Engineer: The target is a multiubiquitin domain-containing protein from Burkholderiales, possibly just one domain of it: MSTQQPSQGAAEHRPPPHPHPVQYEIFVNGKPRKYHHEQISYEDVVRLAFPEGPFDILYTVAFANLHGHDGTLAPGQSTAVHNGMEFRVRKTNRS

The starting binder is a nanobody: QVQLVESGGALVQPGGSLRLSCAASGFTISNNLIRWYRQAPGKEREWVAGMNAGGDETSYEDSVKGRFTISRDDARNTVYLQMNSLKPEDTAVYYCNVFLDRDYWGQGTQVTVSS

The two are predicted to dock like this:
Amino acid sequence: MSTQQPSQGAAEHRPPPHPHPVQYEIFVNGKPRKYHHEQISYEDVVRLAFPEGPFDILYTVAFANLHGHDGTLAPGQSTAVHNGMEFRVRKTNRS
Amino acid sequence: QVQLVESGGALVQPGGSLRLSCAASGFTISNNLIRWYRQAPGKEREWVAGMNAGGDETSYEDSVKGRFTISRDDARNTVYLQMNSLKPEDTAVYYCNVFLDRDYWGQGTQVTVSS
Repeated sequence: MSTQQPSQGAAEHRPPPHPHPVQYEIFVNGKPRKYHHEQISYEDVVRLAFPEGPFDILYTVAFANLHGHDGTLAPGQSTAVHNGMEFRVRKTNRS
Repeated sequence: QVQLVESGGALVQPGGSLRLSCAASGFTISNNLIRWYRQAPGKEREWVAGMNAGGDETSYEDSVKGRFTISRDDARNTVYLQMNSLKPEDTAVYYCNVFLDRDYWGQGTQVTVSS
């Protein structure tokens, strides 16, 4: 069961001093990708790494940040996106 | 074979400077996230600095910000940590790290800051 809540926050309505749009540069298996959401799921990362699949097998998805707060994603999990974030996606031999 | 070899650690006086090197082989440092960590005696290894895979973004732990600089030389396949204004609390073994299919670590280089 997902523990993620929909992102329906009430934002401050004063115009910010032209912050960056929600746009990140991330790296998936060493390849740069532009990403425009504040959260990324296991499924999103797998499709970026292997656009043609297969999608009926389990992948390991590990991520690392510039500042070292590393982790993994299991199916159905998501994590916050940061600039410079690196994802490593590997096939397993499990279905 | 992926390998990271740190060098440049030494005994220095407070206020001194050192430049650490991390020579990489078996992969290209460009397009990979490279980080420096350190481990003081009796403490857990802690993150010090990082450079993103593109090389265009860096980040530093607060206590070293403004004193340490991470850089890389793509032609030499080497990452550096320039350490200025060294303090006794910077004493540690310094490790280079790359995140490829998993974390890879060098053997470390000892930095000792003592009067």

Where does it sit?

Analyst: On target strands carrying E25, F27, A62 to A64 and E86 to R90, and on loops including N65 to D70, N83 and G84. Numbering is sequential along each chain, without an antibody scheme. All structures and outcomes here are model predictions and may not match real binding. Each mutant is compared with its parent, the best design so far.

Engineer: What happens with binder mutations G50D, A53S and L100I together?

Analyst: The mutant is inferior by the score. In the parent, G50 grazes target L66, A53 rests against target F27, and L100's backbone hydrogen-bonds to target R88. The mutant has no reliable placement, so the cause stays open.

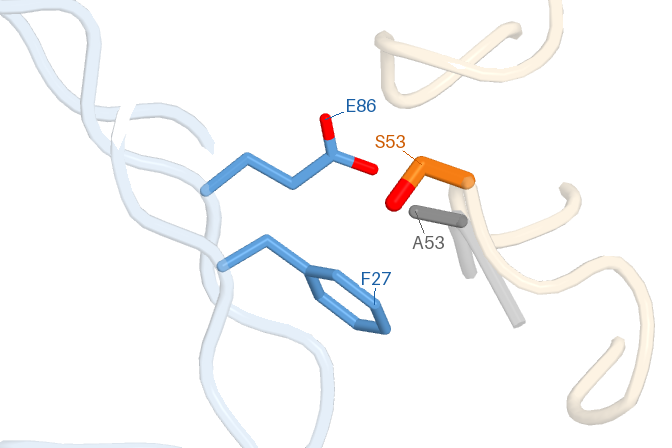
A53S near target F27 and E86, with the old side chain gray, the new orange and target residues blue. Throughout, dashed lines are the polar contacts of just the one model drawn; only those that persist from model to model count as bonds in the text.

Engineer: And D56N, in CDR2?

Analyst: It scores about the same, so the parent stays. A like-charge pairing with target E25 becomes a hydrogen bond, but binder E57 loses its packing on target L66, perhaps offsetting the gain.

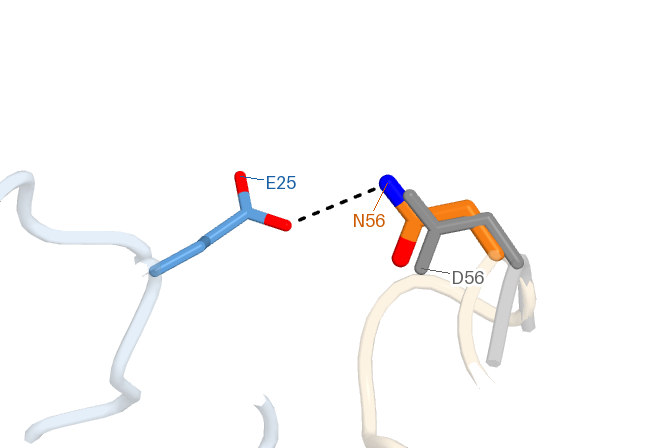
D56N with target E25.

Engineer: How does F99Y, in CDR3, fare?

Analyst: The score rates it inferior. F99 lies across target A62, F63, A64, E86 and R88, with a backbone hydrogen bond to R88. The tyrosine mutant's pose is uncertain; the added hydroxyl may be hard to accommodate there.

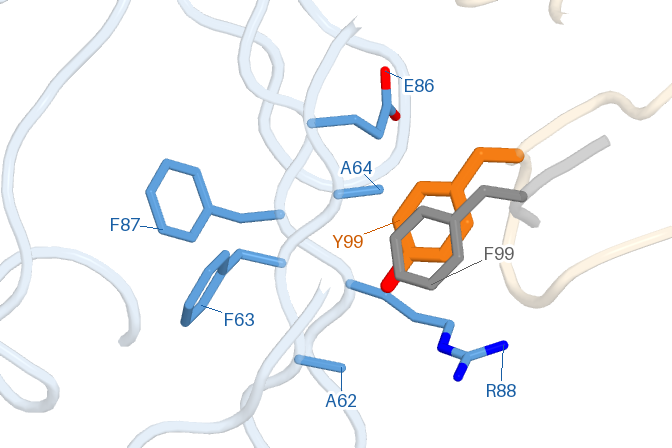
F99Y with target A62 to A64 and E86 to R88.

Engineer: What about N32Q, in CDR1?

Analyst: It is inferior by the score. N32 hydrogen-bonds to target R88, and the mutant cannot be placed with confidence. Glutamine keeps the amide but adds a carbon, so reach probably matters.

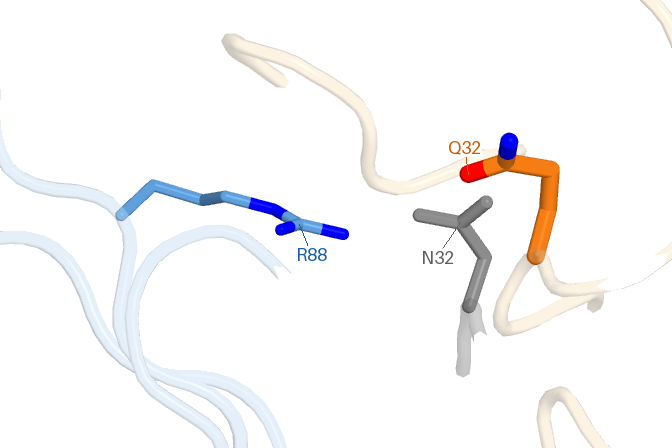
N32Q with target R88.

Engineer: And L33Q next door?

Analyst: By the score, this one is inferior. Leucine nestles against target A64, N65, L66 and E86. No dependable pose emerges with glutamine, which is plausibly too polar for that niche.

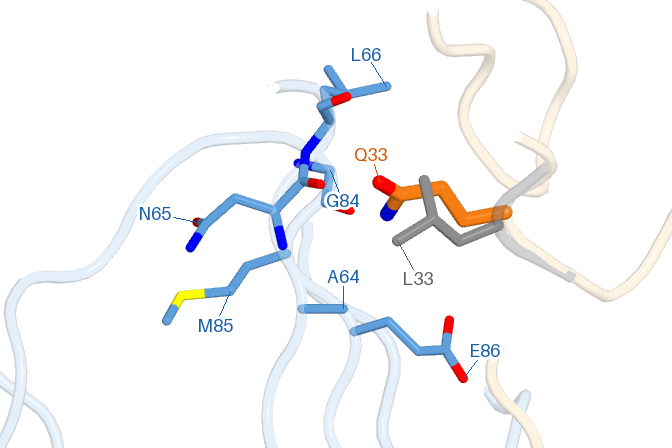
L33Q laid onto the parent's pose, with target A64 to L66 and G84 to E86.

Engineer: What does N32G with D101N give?

Analyst: An inferior score. Glycine removes the side chain at a position that bonds to target R88, while D101 only brushes target R88 and R90. The pose is unresolved, and the two effects cannot be separated.

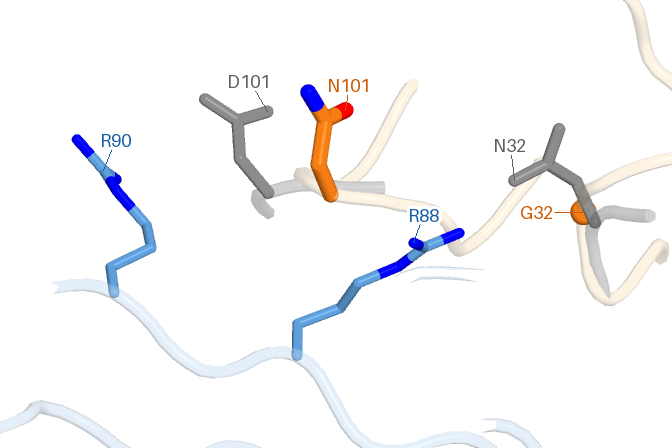
D101N and N32G laid onto the parent's pose, with target R88 and R90.

Engineer: How about N32Y, R35Q and F99A?

Analyst: That mutant is far inferior by the score, and its placement is unclear. Besides altering N32 and removing the F99 ring, it replaces R35, which forms a salt bridge with target D70 and a hydrogen bond to target N65's backbone. Any of these could contribute.

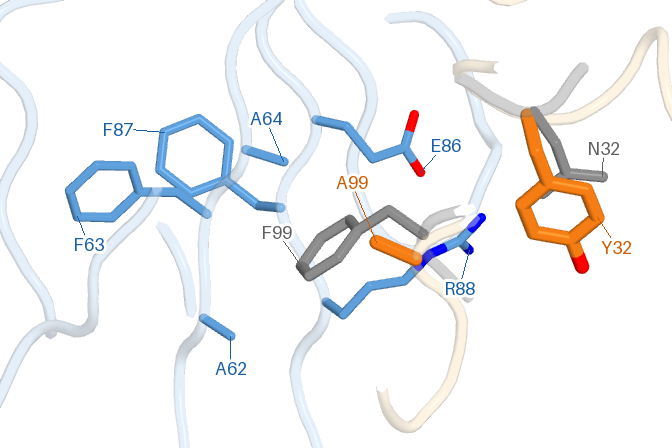
F99A and N32Y laid onto the parent's pose, with target A62 to A64 and E86 to R88.

Engineer: And N32D with A53L?

Analyst: The pair scores as inferior. Aspartate might seem a natural partner for target R88, and leucine for target F27, yet no trustworthy pose results. Complementary chemistry may still have the wrong shape.

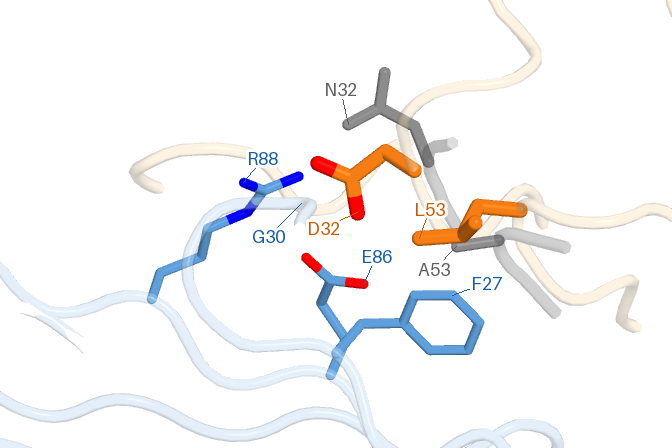
A53L and N32D laid onto the parent's pose, with target F27, G30, E86 and R88.

Engineer: What of N32S with A53M?

Analyst: Inferior by the score, with an uncertain pose. Serine may fall short of target R88, or methionine may crowd target F27.

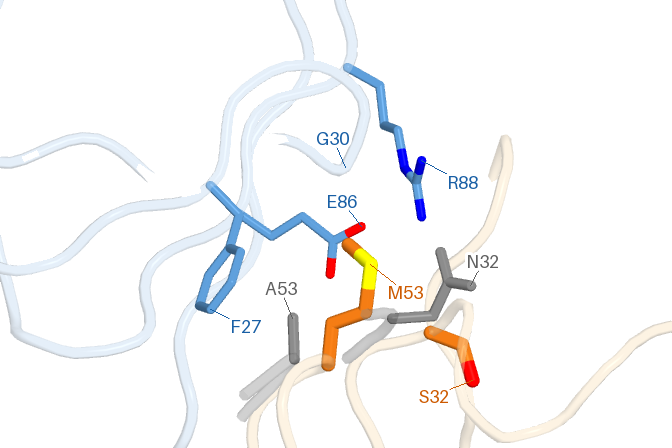
A53M and N32S with target F27, G30, E86 and R88.

Engineer: What does D101F do in CDR3?

Analyst: It is far superior by the score and becomes the parent. Where aspartate made only glancing contact, phenylalanine lies against target R88, V89 and R90. Arginine's long stem and flat tip can both support a ring, which likely explains the gain. Binder N31 picks up a backbone hydrogen bond to R88 as L100 loses its own, and binder N52 comes off target L66.

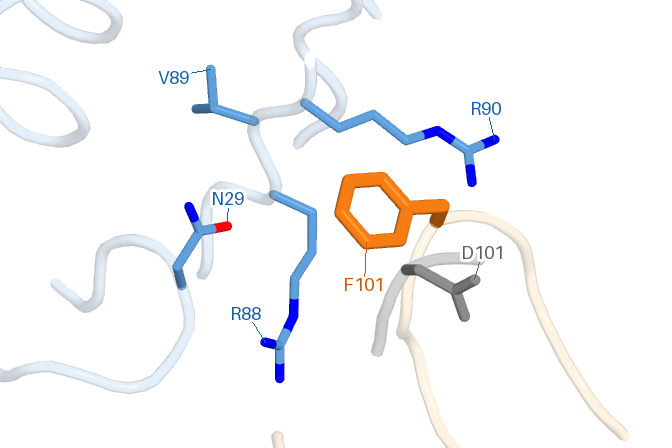
D101F with target N29, R88, V89 and R90.

Engineer: On that parent, how is L33G?

Analyst: Far inferior, by the score. Leucine's packing on target A64 to L66 and E86 disappears, although binder G33 and A53 gain backbone hydrogen bonds to E86. The N31 bond to target R88 goes too, as does packing of binder W47 on target L66 and binder N52 on target G84. Leucine seems to brace the wider interface.

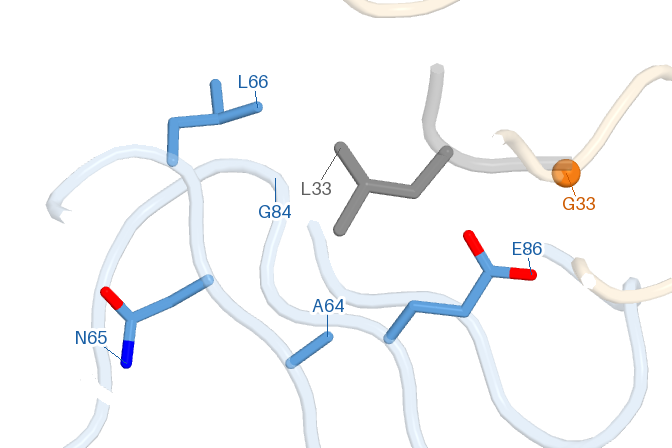
L33G with target A64 to L66, G84 and E86.

Engineer: And N52V with F101T?

Analyst: The score puts it far below the parent. Position 52 trades target F27 for L66 while keeping G84, and binder E57 leaves target N83. Threonine holds no lasting target contact, making the lost ring a likely cause, though it is not isolated.

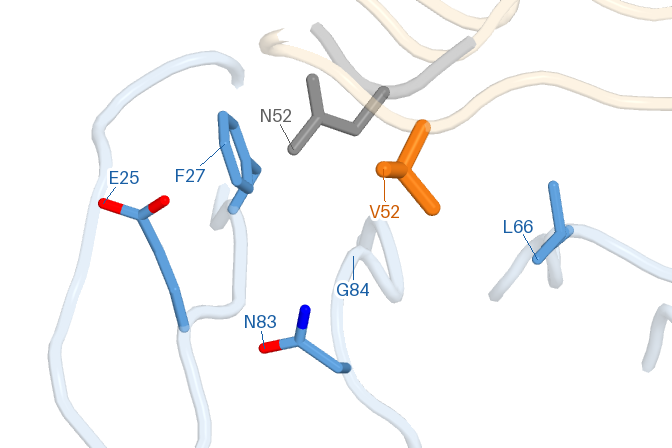
N52V with target E25, F27, L66, N83 and G84.

Engineer: What about R35T, F99W and F101W?

Analyst: Together they are far inferior by the score, with no clear pose. Threonine cannot form the salt bridge to target D70, and the larger rings may not fit the strand surface that the phenylalanines cover.

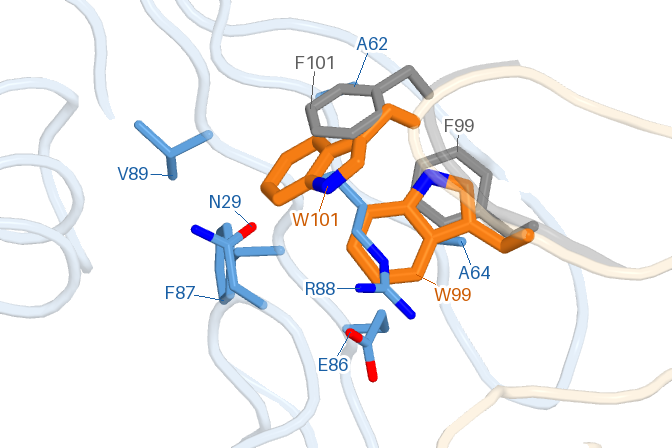
F99W and F101W laid onto the parent's pose, with target N29, A62, A64 and E86 to V89.

Engineer: How does L33I compare?

Analyst: It is roughly level by the score and is not kept. Isoleucine retains target A64, N65 and E86, adds a backbone hydrogen bond to E86, and gives up L66. Binder R35 now packs against target L66 and G68, binder E57 swaps packing on target N83 for a hydrogen bond, and binder N52 leaves target G84. A similarly sized hydrophobe appears acceptable.

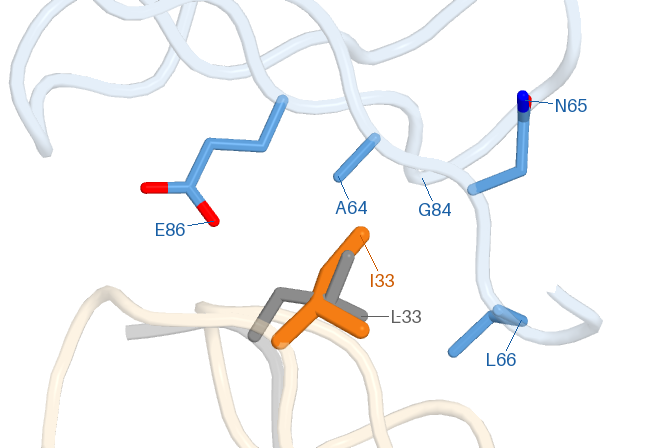
L33I with target A64 to L66, G84 and E86.

Engineer: And L33I combined with N32A?

Analyst: This mutant is far inferior by the score and cannot be placed reliably. Since L33I alone is neutral, suspicion falls on alanine, whose side chain cannot hydrogen-bond to target R88.

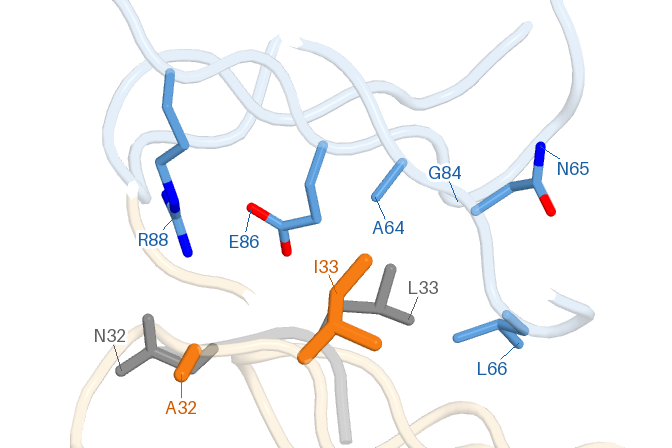
L33I and N32A with target A64 to L66, G84, E86 and R88.

Engineer: What comes of L33F, E57D and F101D?

Analyst: A far inferior score and an unresolved pose. Phenylalanine may overfill leucine's niche, and aspartate shortens the reach of position 57 toward target L66 and N83. F101D also undoes the earlier gain, which could account for much of the drop.

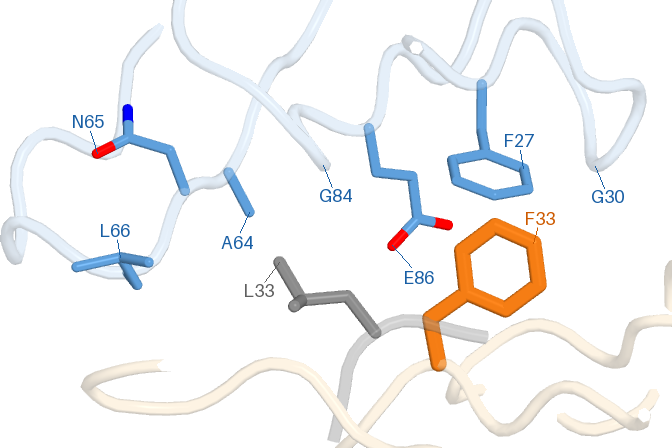
L33F with target F27, G30, A64 to L66, G84 and E86.

Engineer: What about F101I alone?

Analyst: By the score it is far inferior. The parent's ring covers target R88 to R90, whereas the isoleucine mutant has no convincing pose. Hydrophobicity alone seems insufficient; a flat face probably matters.

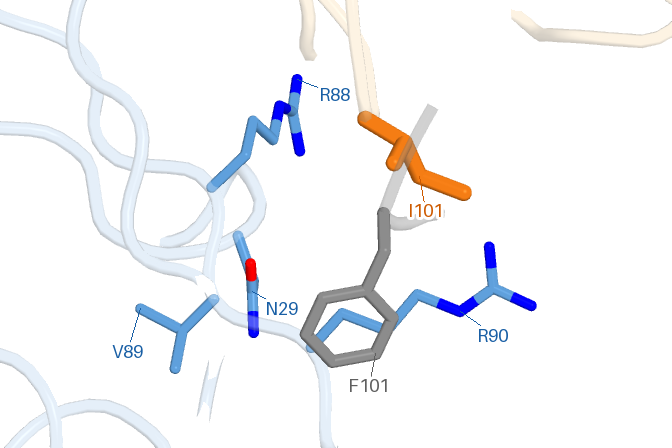
F101I with target N29, R88, V89 and R90.

Engineer: And E57I with L100I?

Analyst: The pair is superior by the score, and both carry forward. I57 keeps target L66 and N83 and adds packing on target E25, while removing a negative charge near that acid. Position 100 only skims target R88 either way, so E57I is the likelier contributor, though untested alone. Binder L33 gains a backbone hydrogen bond to target E86, binder R35 meets target L66, and binder N52 leaves target F27.

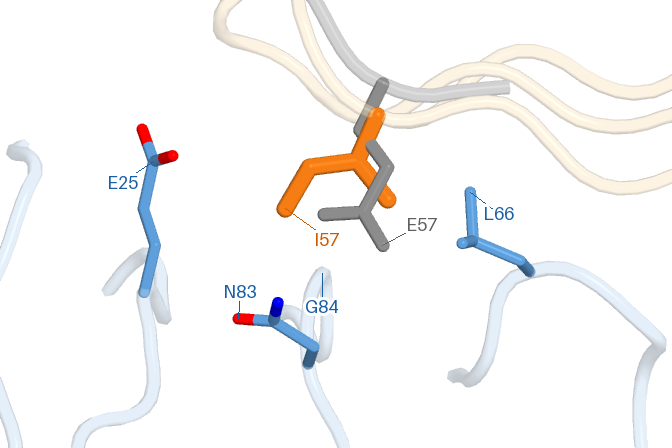
E57I with target E25, L66, N83 and G84.

Engineer: How do N31T, N52S and D103S fare?

Analyst: The score rates this mutant superior, making it the parent. T31 keeps the backbone bond to target R88, and S52 touches target F27 as well as G84. S103 hydrogen-bonds to target D70, replacing a close pair of negative charges. Binder I57 and F99 extend to target G84 and D70 respectively, while L33's backbone bond to target E86 is lost. Charge relief plausibly helps, but no mutation can be credited separately.

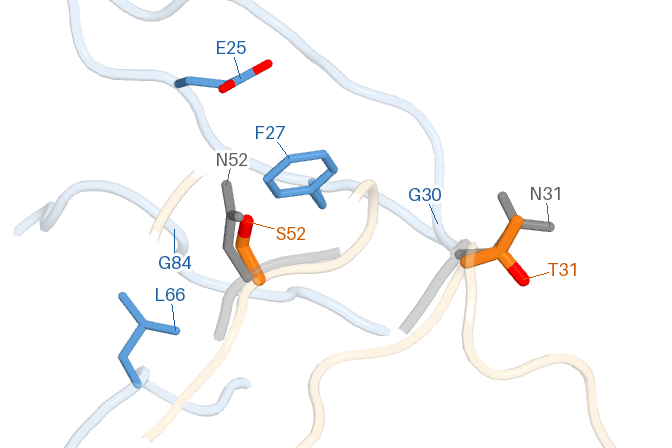
N52S and N31T with target E25, F27, G30, L66 and G84.

Engineer: Which design is best overall?

Analyst: The one carrying N31T, N52S, E57I, L100I, D101F and D103S. It is far superior to the start by the score, with a confidently predicted interface: QVQLVESGGALVQPGGSLRLSCAASGFTISTNLIRWYRQAPGKEREWVAGMSAGGDITSYEDSVKGRFTISRDDARNTVYLQMNSLKPEDTAVYYCNVFIFRSYWGQGTQVTVSS

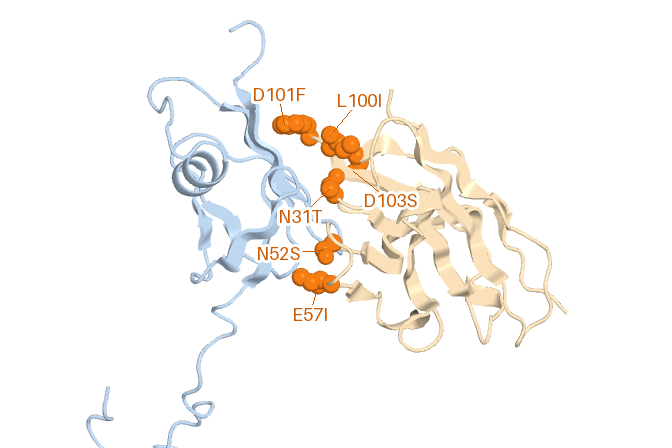
The final complex, with the target pale blue, the binder pale orange and side chains differing from the start as orange spheres.

Engineer: So what does this target want from a binder?

Analyst: The predictions favor phenylalanines at binder positions 99 and 101, covering target A62 to A64 and R88 to R90, with N32 hydrogen-bonding to target R88. Position 33 suits leucine or isoleucine. The best design also keeps R35 paired with target D70, and framework W47 against target L66 and H67. Less certainly, since these mutations come in groups, the predictions favor isoleucine at 57, small residues at 52 and 53 beside target F27, and serine at 103 facing target D70.

They argue against replacing N32, putting glycine or glutamine at 33, adding a hydroxyl at 99, or losing the ring at 101. Acids facing the target's acids are worth reconsidering, but removing one is no guarantee, as the neutral result for D56N shows.